# Fitting a minibinder to a mixed greasy and polar patch on XdhC

Exposed leucines and isoleucines invite hydrophobic packing, but at this site they sit among asparagine, serine and arginine side chains. A binder has to cover the greasy parts without burying polar groups that have no partner. The target is the xanthine dehydrogenase accessory protein XdhC from Aquitalea, and the binder is a 90-residue helical minibinder.

Target sequence: MLDMAAGTMQVVLCGAGPVGRAVIRLLGELPCTVFWLDRRPSIFPEELAGNIHPVAGGVEQMCNLPANACWLVMTDDDLLDFDWVEQILLRGDARFIGLLGCRGKLASFNLRLISRVPLGSIASVHCPLGIEGINSRQPAIMAISIVAQLMQQLKPD

Starting binder: SEAKELAALQNFQAKFADTKEFVQAFQIVAEVSKKVKDKEEAAKLINEKLKEKFGGEEDYLSLEDAKQISKYIEKNLRNPDFLDFVKLAN

Structure prediction before any mutation:
């Protein structure tokens, strides 16, 4: 089996709000490399697992972020979330794209995206994030659901 | 006028289960709107193709909504990403 031996799953987590922090705690225990984005440099915990790389910034950091990454967009600001999704779709190399939000948020983004990005690409955005059957708003439970969905993107060994 | 276009797009998107179906449906509208200039004929053909692909006996678009969505598409003919997709659909 070549996929795990060829490289570690690259994750870009956009947002350091409560759900983002809960997701980071889980990802810190997993075989992945995580780039954690938030514009507020003071928001990041002082101590982080060795695989978590905080980056103070927003979409302007795209050139410093890995190709073929799994993207988790959850900045708690719909305008920032839209900017991330647009830029991720324009770059076109994401392995997975997840947007935290409801179907209404996705529907609103779709209406704005159909004239701004390649039309077929908008179908690749997963929203709501998480596996079916878990309907909690508690960050820790949401994080379990989101990380479970992300682990489904791993190639079988 | 922009409010009417947005309302037509919202009504249209709501008729499909997910973004994939919406994209496929929108591509049909764009393809027909490019080829058929008579708006009544275009709306009729759009609804025939949508029923063929997605099923159902009721029209997916009223004549007015079809006109509004066609107007939206025409406005975006200068967008390079949008134009590439519309051209590839032909």
């Amino acid at each position: 089996m070549l996929d795990m031996a060829a490289g570690t799953m690259q994750v870009v987590l956009c947002g350091a709000g409560p759900v983002g922090r809960a997701v980071i705690r889980l990802l810190g225990e997993l075989p992945c490399t995580v780039f954690w984005l938030d514009r507020r440099p003071s928001i990041f915990p002082e101590e982080l697992a060795g695989n978590i790389h905080p980056v103070a910034g927003g979409v302007e950091q795209m050139c410093n972020l890995p190709a073929n990454a799994c993207w988790l967009v959850m900045t708690d600001d719909d305008l920032l979330d839209f900017d991330w999704v647009e830029q991720i779709l324009l770059r076109g190399d994401a392995r997975f794209i997840g947007l935290l939000g409801c179907r209404g948020k996705l529907a609103s983004f779709n209406l704005r995206l159909i004239s701004r990005v390649p039309l077929g690409s908008i179908a690749s955005v997963h929203c709501p994030l998480g596996i079916e059957g878990i309907n909690s708003r508690q960050p820790a439970i949401m994080a379990i659901s989101i990380v479970a969905q992300l682990m489904q993107q791993l190639k079988p060994d | 006028s922009e409010a009417k276009e947005l309302a037509a797009l919202q009504n249209f998107q709501a008729k499909f289960a997910d973004t994939k179906e919406f994209v496929q449906a929108f591509q049909i509208v764009a393809e027909v709107s490019k080829k058929v200039k008579d708006k009544e004929e275009a709306a009729k053909l759009i609804n025939e193709k949508l029923k063929e692909k997605f099923g159902g006996e009721e029209d997916y678009l009223s004549l007015e909504d079809a006109k509004q969505i066609s107007k939206y598409i025409e406005k975006n003919l200068r967008n390079p990403d949008f134009l590439d997709f519309v051209k590839l659909a032909n």

All structures and binding changes here come from a computational model, not from measurements. Each design is made from the best sequence so far, called the parent sequence, and compared with it. Substitutions are always in the binder, and residues numbered above 100 always belong to the target.

## 1. K20Y, F26W, F85I

With K20Y, F26W and F85I, the predicted outcome is a steep decline in binding. In the parent, helix 2 lays F26 against target I114 and L119 while K20 only grazes A123, and F85 in helix 5 covers P118 and L119. The variant has no reliable docked structure. Reshaping two side chains around L119 may spoil the fit, but no single substitution can be blamed.

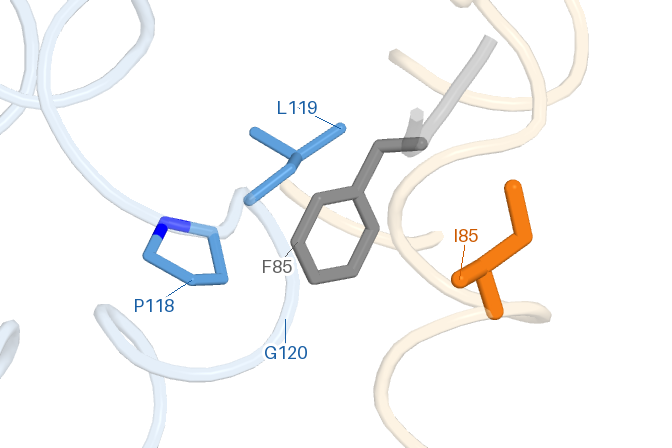
F85I near target P118, L119 and G120, overlaid on the parent's pose, with the old side chain gray, the new one orange and target residues blue. Dashes in these pictures mark polar contacts in a single prediction; the text follows the consensus of the predictions, so the two can differ.

## 2. F22V, N76Q

The F22V, N76Q form is predicted to grip the target far less tightly. F22 in helix 2 rests on target I114, and loop residue N76 on S115. Valine shortens the first side chain and glutamine lengthens the second. Either could explain why the model cannot place this variant convincingly.

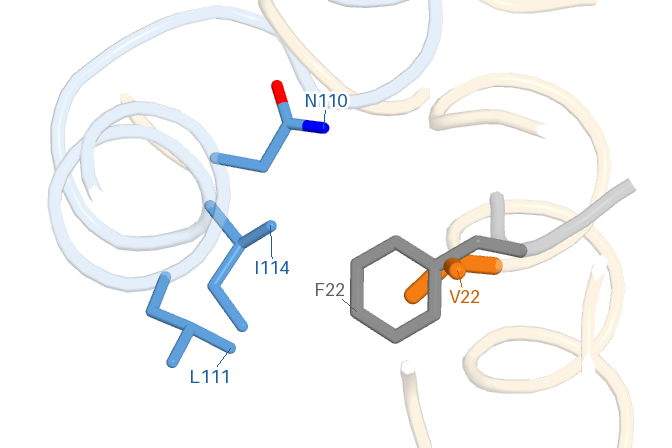
F22V near target N110, L111 and I114, overlaid on the parent's pose.

## 3. Q13V

Q13V sharply reduces predicted affinity. Q13 in helix 1 lies against target A107 and hydrogen-bonds to both its backbone and N110. Valine's side chain can make neither bond, which probably explains why no dependable pose emerges.

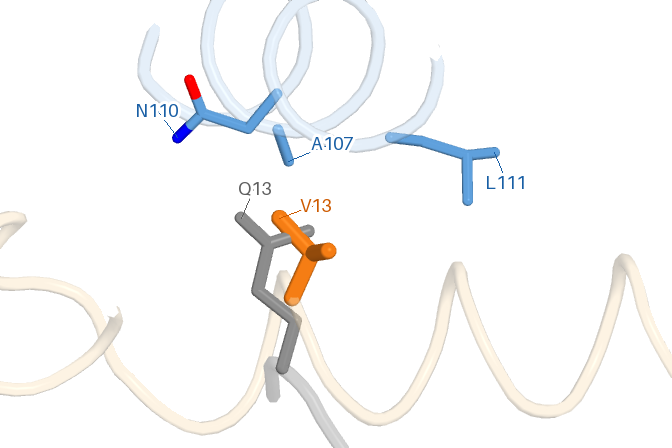
Q13V beside target A107, N110 and L111.

## 4. F26M, D81E

Together, F26M and D81E roughly match the parent sequence in predicted binding. Methionine keeps the contact with target L119 but gives up I114, as does binder F22. In helix 5, E81 merely brushes R116 and V117, where D81 brushes R116. An aromatic ring at 26 appears dispensable, but the starting sequence remains the parent.

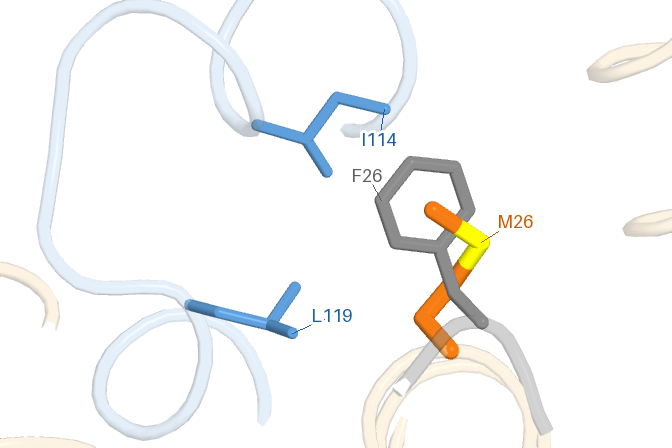
F26M beside target I114 and L119.

## 5. L77V

Swapping in L77V is expected to make a much stronger binder. Neither leucine nor valine at this loop position touches the target consistently, and a backbone hydrogen bond from binder A17 to R103 disappears. The contacts do not explain the gain, although β-branched valine might favor a useful loop shape. L77V is carried forward.

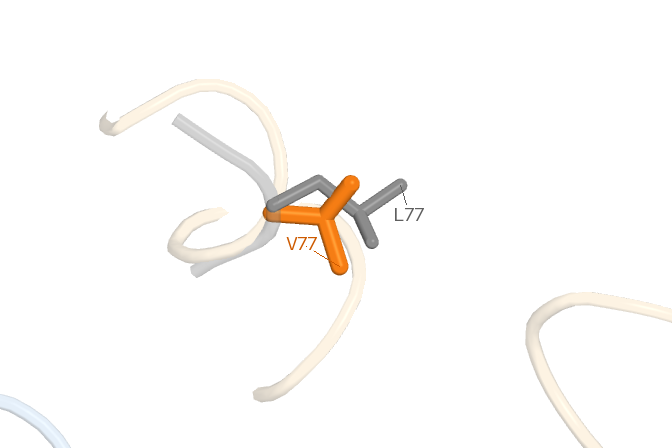
L77V, with no target residue close enough to draw.

## 6. N76D

With N76D in place, the binder is predicted to bind much worse. N76 now only skims target S115, yet exchanging its amide for a carboxylate leaves no trustworthy pose. A charge without a partner would be costly to bury, though that is only a guess here.

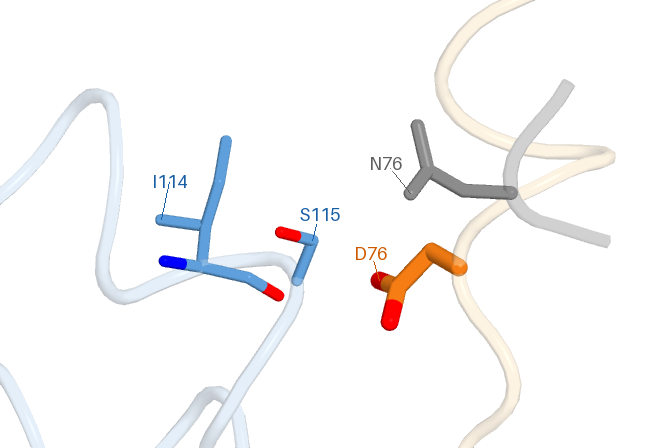
N76D beside target I114 and S115.

## 7. Q27E, N76D, D81E

The changes are Q27E, N76D and D81E, and computed binding drops steeply. In the parent, Q27 in helix 2 leans on target L119, N76 is marginal, and D81 has no lasting contact. Again the docking is uncertain. N76D alone does as much to this parent, so we learn little about the other two.

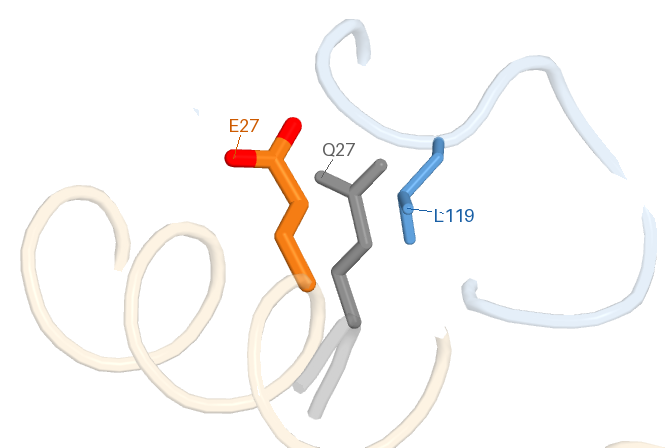
Q27E beside target L119.

## 8. F26M, F82M

The F26M, F82M form grips the target more tightly in the model. M26 keeps target L119 and releases I114, while M82 in helix 5 reaches L119, which F82 does not steadily touch. Flexible methionines may wrap this leucine better than rigid rings.

The pose moves as well. Binder L9 gains L111, I73 gains I114, and R78 forms a salt bridge with target E86. Binder Q13 loses L111, and Y72 loses I114 and its hydrogen bond to S115. F82M is never tested alone, so the credit goes to the pair, and both enter the parent sequence.

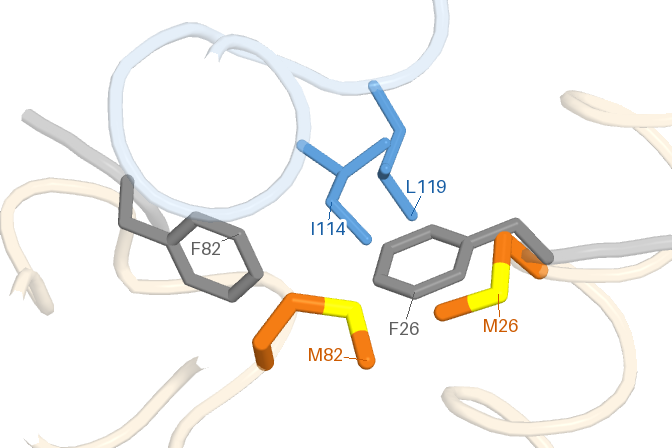
F82M and F26M near target I114 and L119, with the old binder overlaid on the new pose.

## 9. Q27E, N76D

Combining Q27E with N76D greatly reduces predicted affinity. E27 still lies on target L119, but D76 lacks even the light contact N76 has with S115 and R116. As the binder shifts, M26 picks up I114 and L9 loses it. Binder R78 loses both its salt bridge to target E86 and its backbone hydrogen bond with S115, suggesting a less well anchored loop. The parent stands.

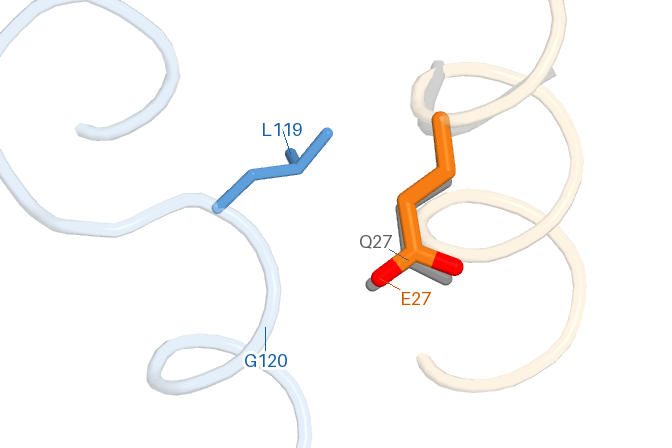
Q27E beside target L119 and G120.

## 10. V29I, N76D

V29I with N76D falls far short of the parent sequence in modelled binding. Position 29 in helix 2 makes no regular target contact with either side chain, and D76 just grazes S115. The altered pose brings binder V23 onto A123, M26 onto I114 and V77 onto R116. These apparently fail to repay the loss of the three contacts that L9, I73 and R78 gain in design 8.

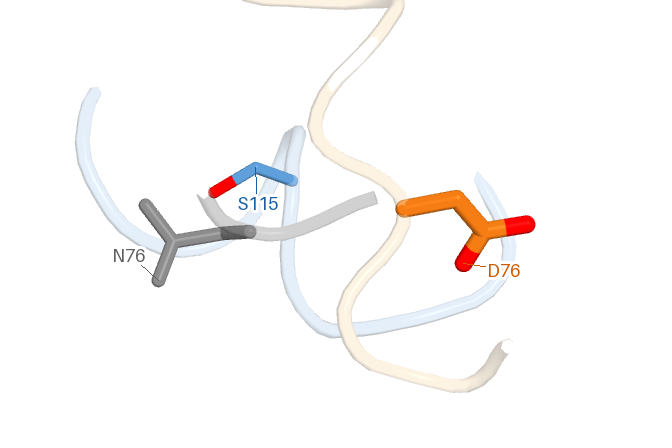
N76D near target S115, with the old binder overlaid on the new pose.

## 11. N76D, D81E

Swapping in N76D and D81E is expected to leave a far weaker binder. In this parent, D81 sits against target L119 and hydrogen-bonds to its backbone. Glutamate, one methylene longer, does neither. D76 and binder Y72 settle on S115, but the pose changes and the same L9, I73 and R78 contacts go. Either substitution could be responsible.

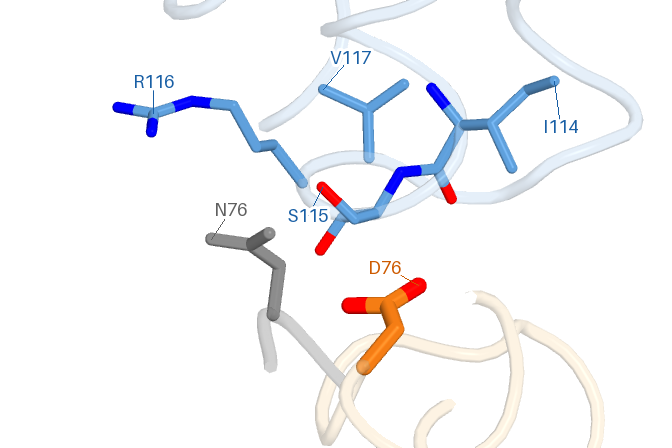
N76D near target I114, S115, R116 and V117, with the old binder overlaid on the new pose.

## 12. Q13Y, M82W

With Q13Y and M82W, the model has the binder binding much worse. Y13 touches target A107 and N110 and keeps a hydrogen bond to N110, but loses the one to the A107 backbone. W82 reaches I114 as well as L119.

The binder repositions, gaining contacts from T19 to A123, F22 to I122 and Y72 to I114, and losing those from L9 to L111, F22 to N110 and Q27 to L119. The larger rings may be forcing a poorer fit.

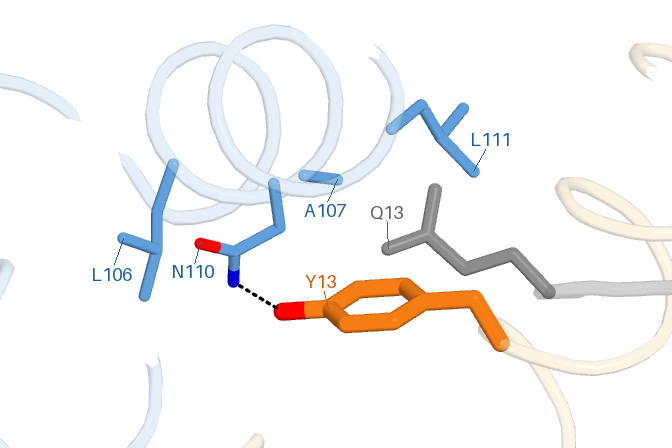
Q13Y beside target L106, A107, N110 and L111.

## 13. E74A, N76D, D84S

Making E74A, N76D and D84S gives a predicted improvement. D76 now lies against target R116, forms a salt bridge with it, and hydrogen-bonds through its backbone to S115. The bridge from binder R78 to target E86 is lost. Positions 74 in helix 4 and 84 in helix 5 have no persistent target contact before or after.

Why does D76 suit this design and not the earlier ones? Removing two nearby acids may ease repulsion and let it pair with the arginine. That remains an inference, since neither removal is tested alone. All three substitutions are carried forward.

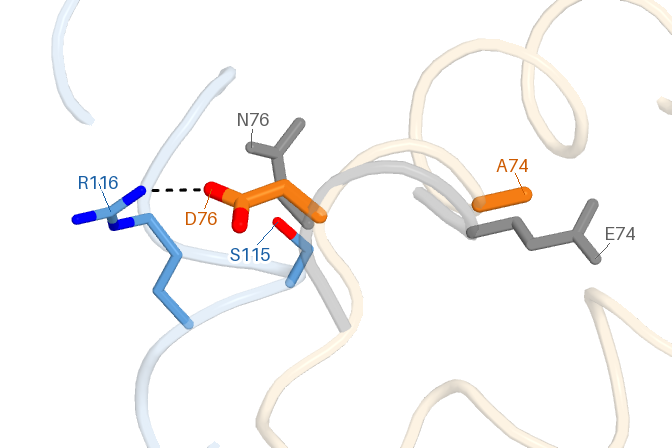
N76D and E74A near target S115 and R116.

## 14. Q13W

The Q13W form is predicted to hold the target far more weakly, and it has no convincing pose. Tryptophan adds bulk but presumably cannot reproduce glutamine's hydrogen bonds to target N110 and the A107 backbone. Valine and tyrosine also fall short of that pairing, which points to polar geometry mattering more than size.

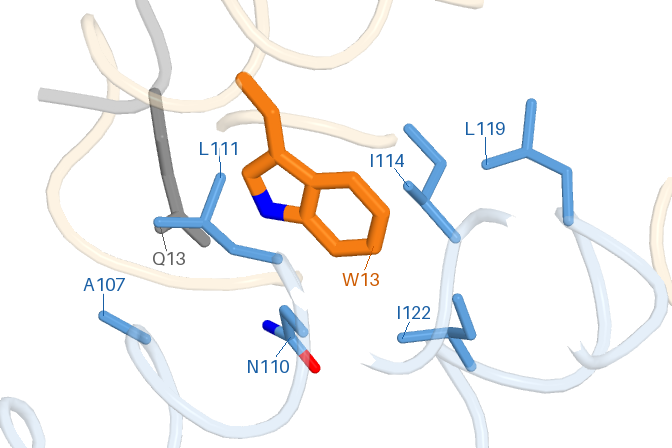
Q13W with target A107, N110, L111, I114, L119 and I122.

## 15. L9F, D81G

L9F plus D81G severely reduces computed affinity. L9 in helix 1 fits against target L111 and I114, where phenylalanine may be too large. Glycine removes the side chain with which D81 meets L119 and may loosen helix 5. No reliable complex emerges, and the two effects cannot be separated.

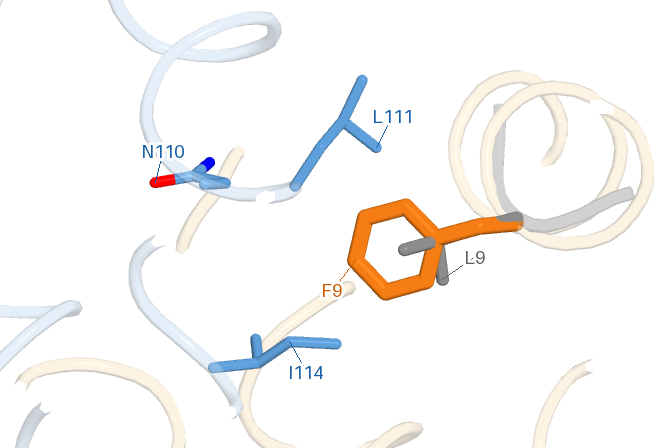
L9F near target N110, L111 and I114, overlaid on the parent's pose.

## 16. K20S

K20S leaves the design well below the parent sequence in predicted binding. Lysine and serine both only brush target A123, so the local contact does not explain it. The whole pose moves: binder V23 gains A123, and Y72 gains I114 and a hydrogen bond to the L111 backbone. Meanwhile, binder L6 loses L111, and L9 loses L111 and I114. That loosening of helix 1 may be the real cost.

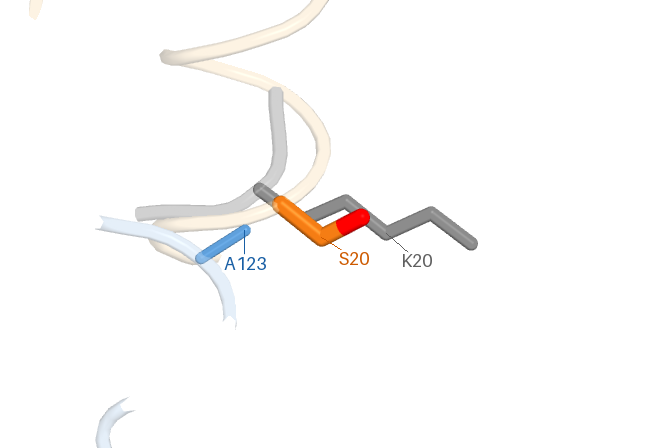
K20S beside target A123.

## What this target wants

The best sequence is design 13, carrying F26M, E74A, N76D, L77V, F82M and D84S. It is predicted to bind far better than the start, and its interface is modelled with confidence.

Final binder: SEAKELAALQNFQAKFADTKEFVQAMQIVAEVSKKVKDKEEAAKLINEKLKEKFGGEEDYLSLEDAKQISKYIAKDVRNPDMLSFVKLAN

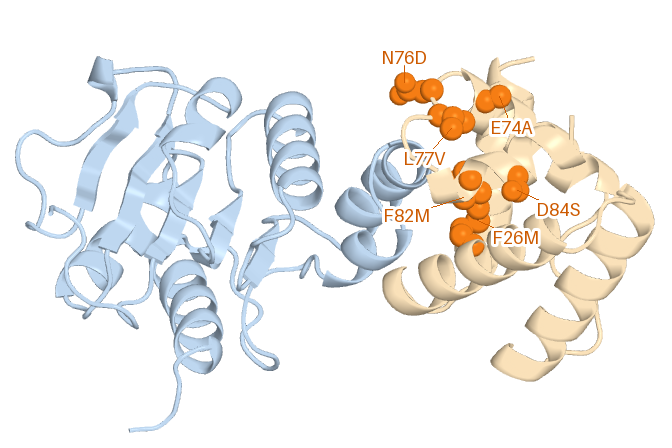
The final complex, with the target pale blue, the binder pale orange and side chains that differ from the start as orange spheres.

The predictions favor snug hydrophobic cover. Binder L6, L9 and Q10 cover target L111, while L9, F22 and I73 cover I114. T19 and V23 meet I122, and flexible M26 and M82 join Q27 around L119.

They also favor precisely placed polar groups. Keep glutamine at 13 for target N110 and the A107 backbone, threonine at 19 for N110, and short aspartate at 81 for the L119 backbone. In the binder's loop, D76, R78 and N79 hydrogen-bond along target I114, S115 and V117. Aspartate at 76 pairs with R116, but is favored only alongside E74A and D84S.

Avoid replacing Q13, and be wary of larger aromatics at 9, 20, 26 and 82, although each is tested only with other substitutions. Keep V77 and K20 too, since positions with little or no target contact can still have large effects on predicted binding.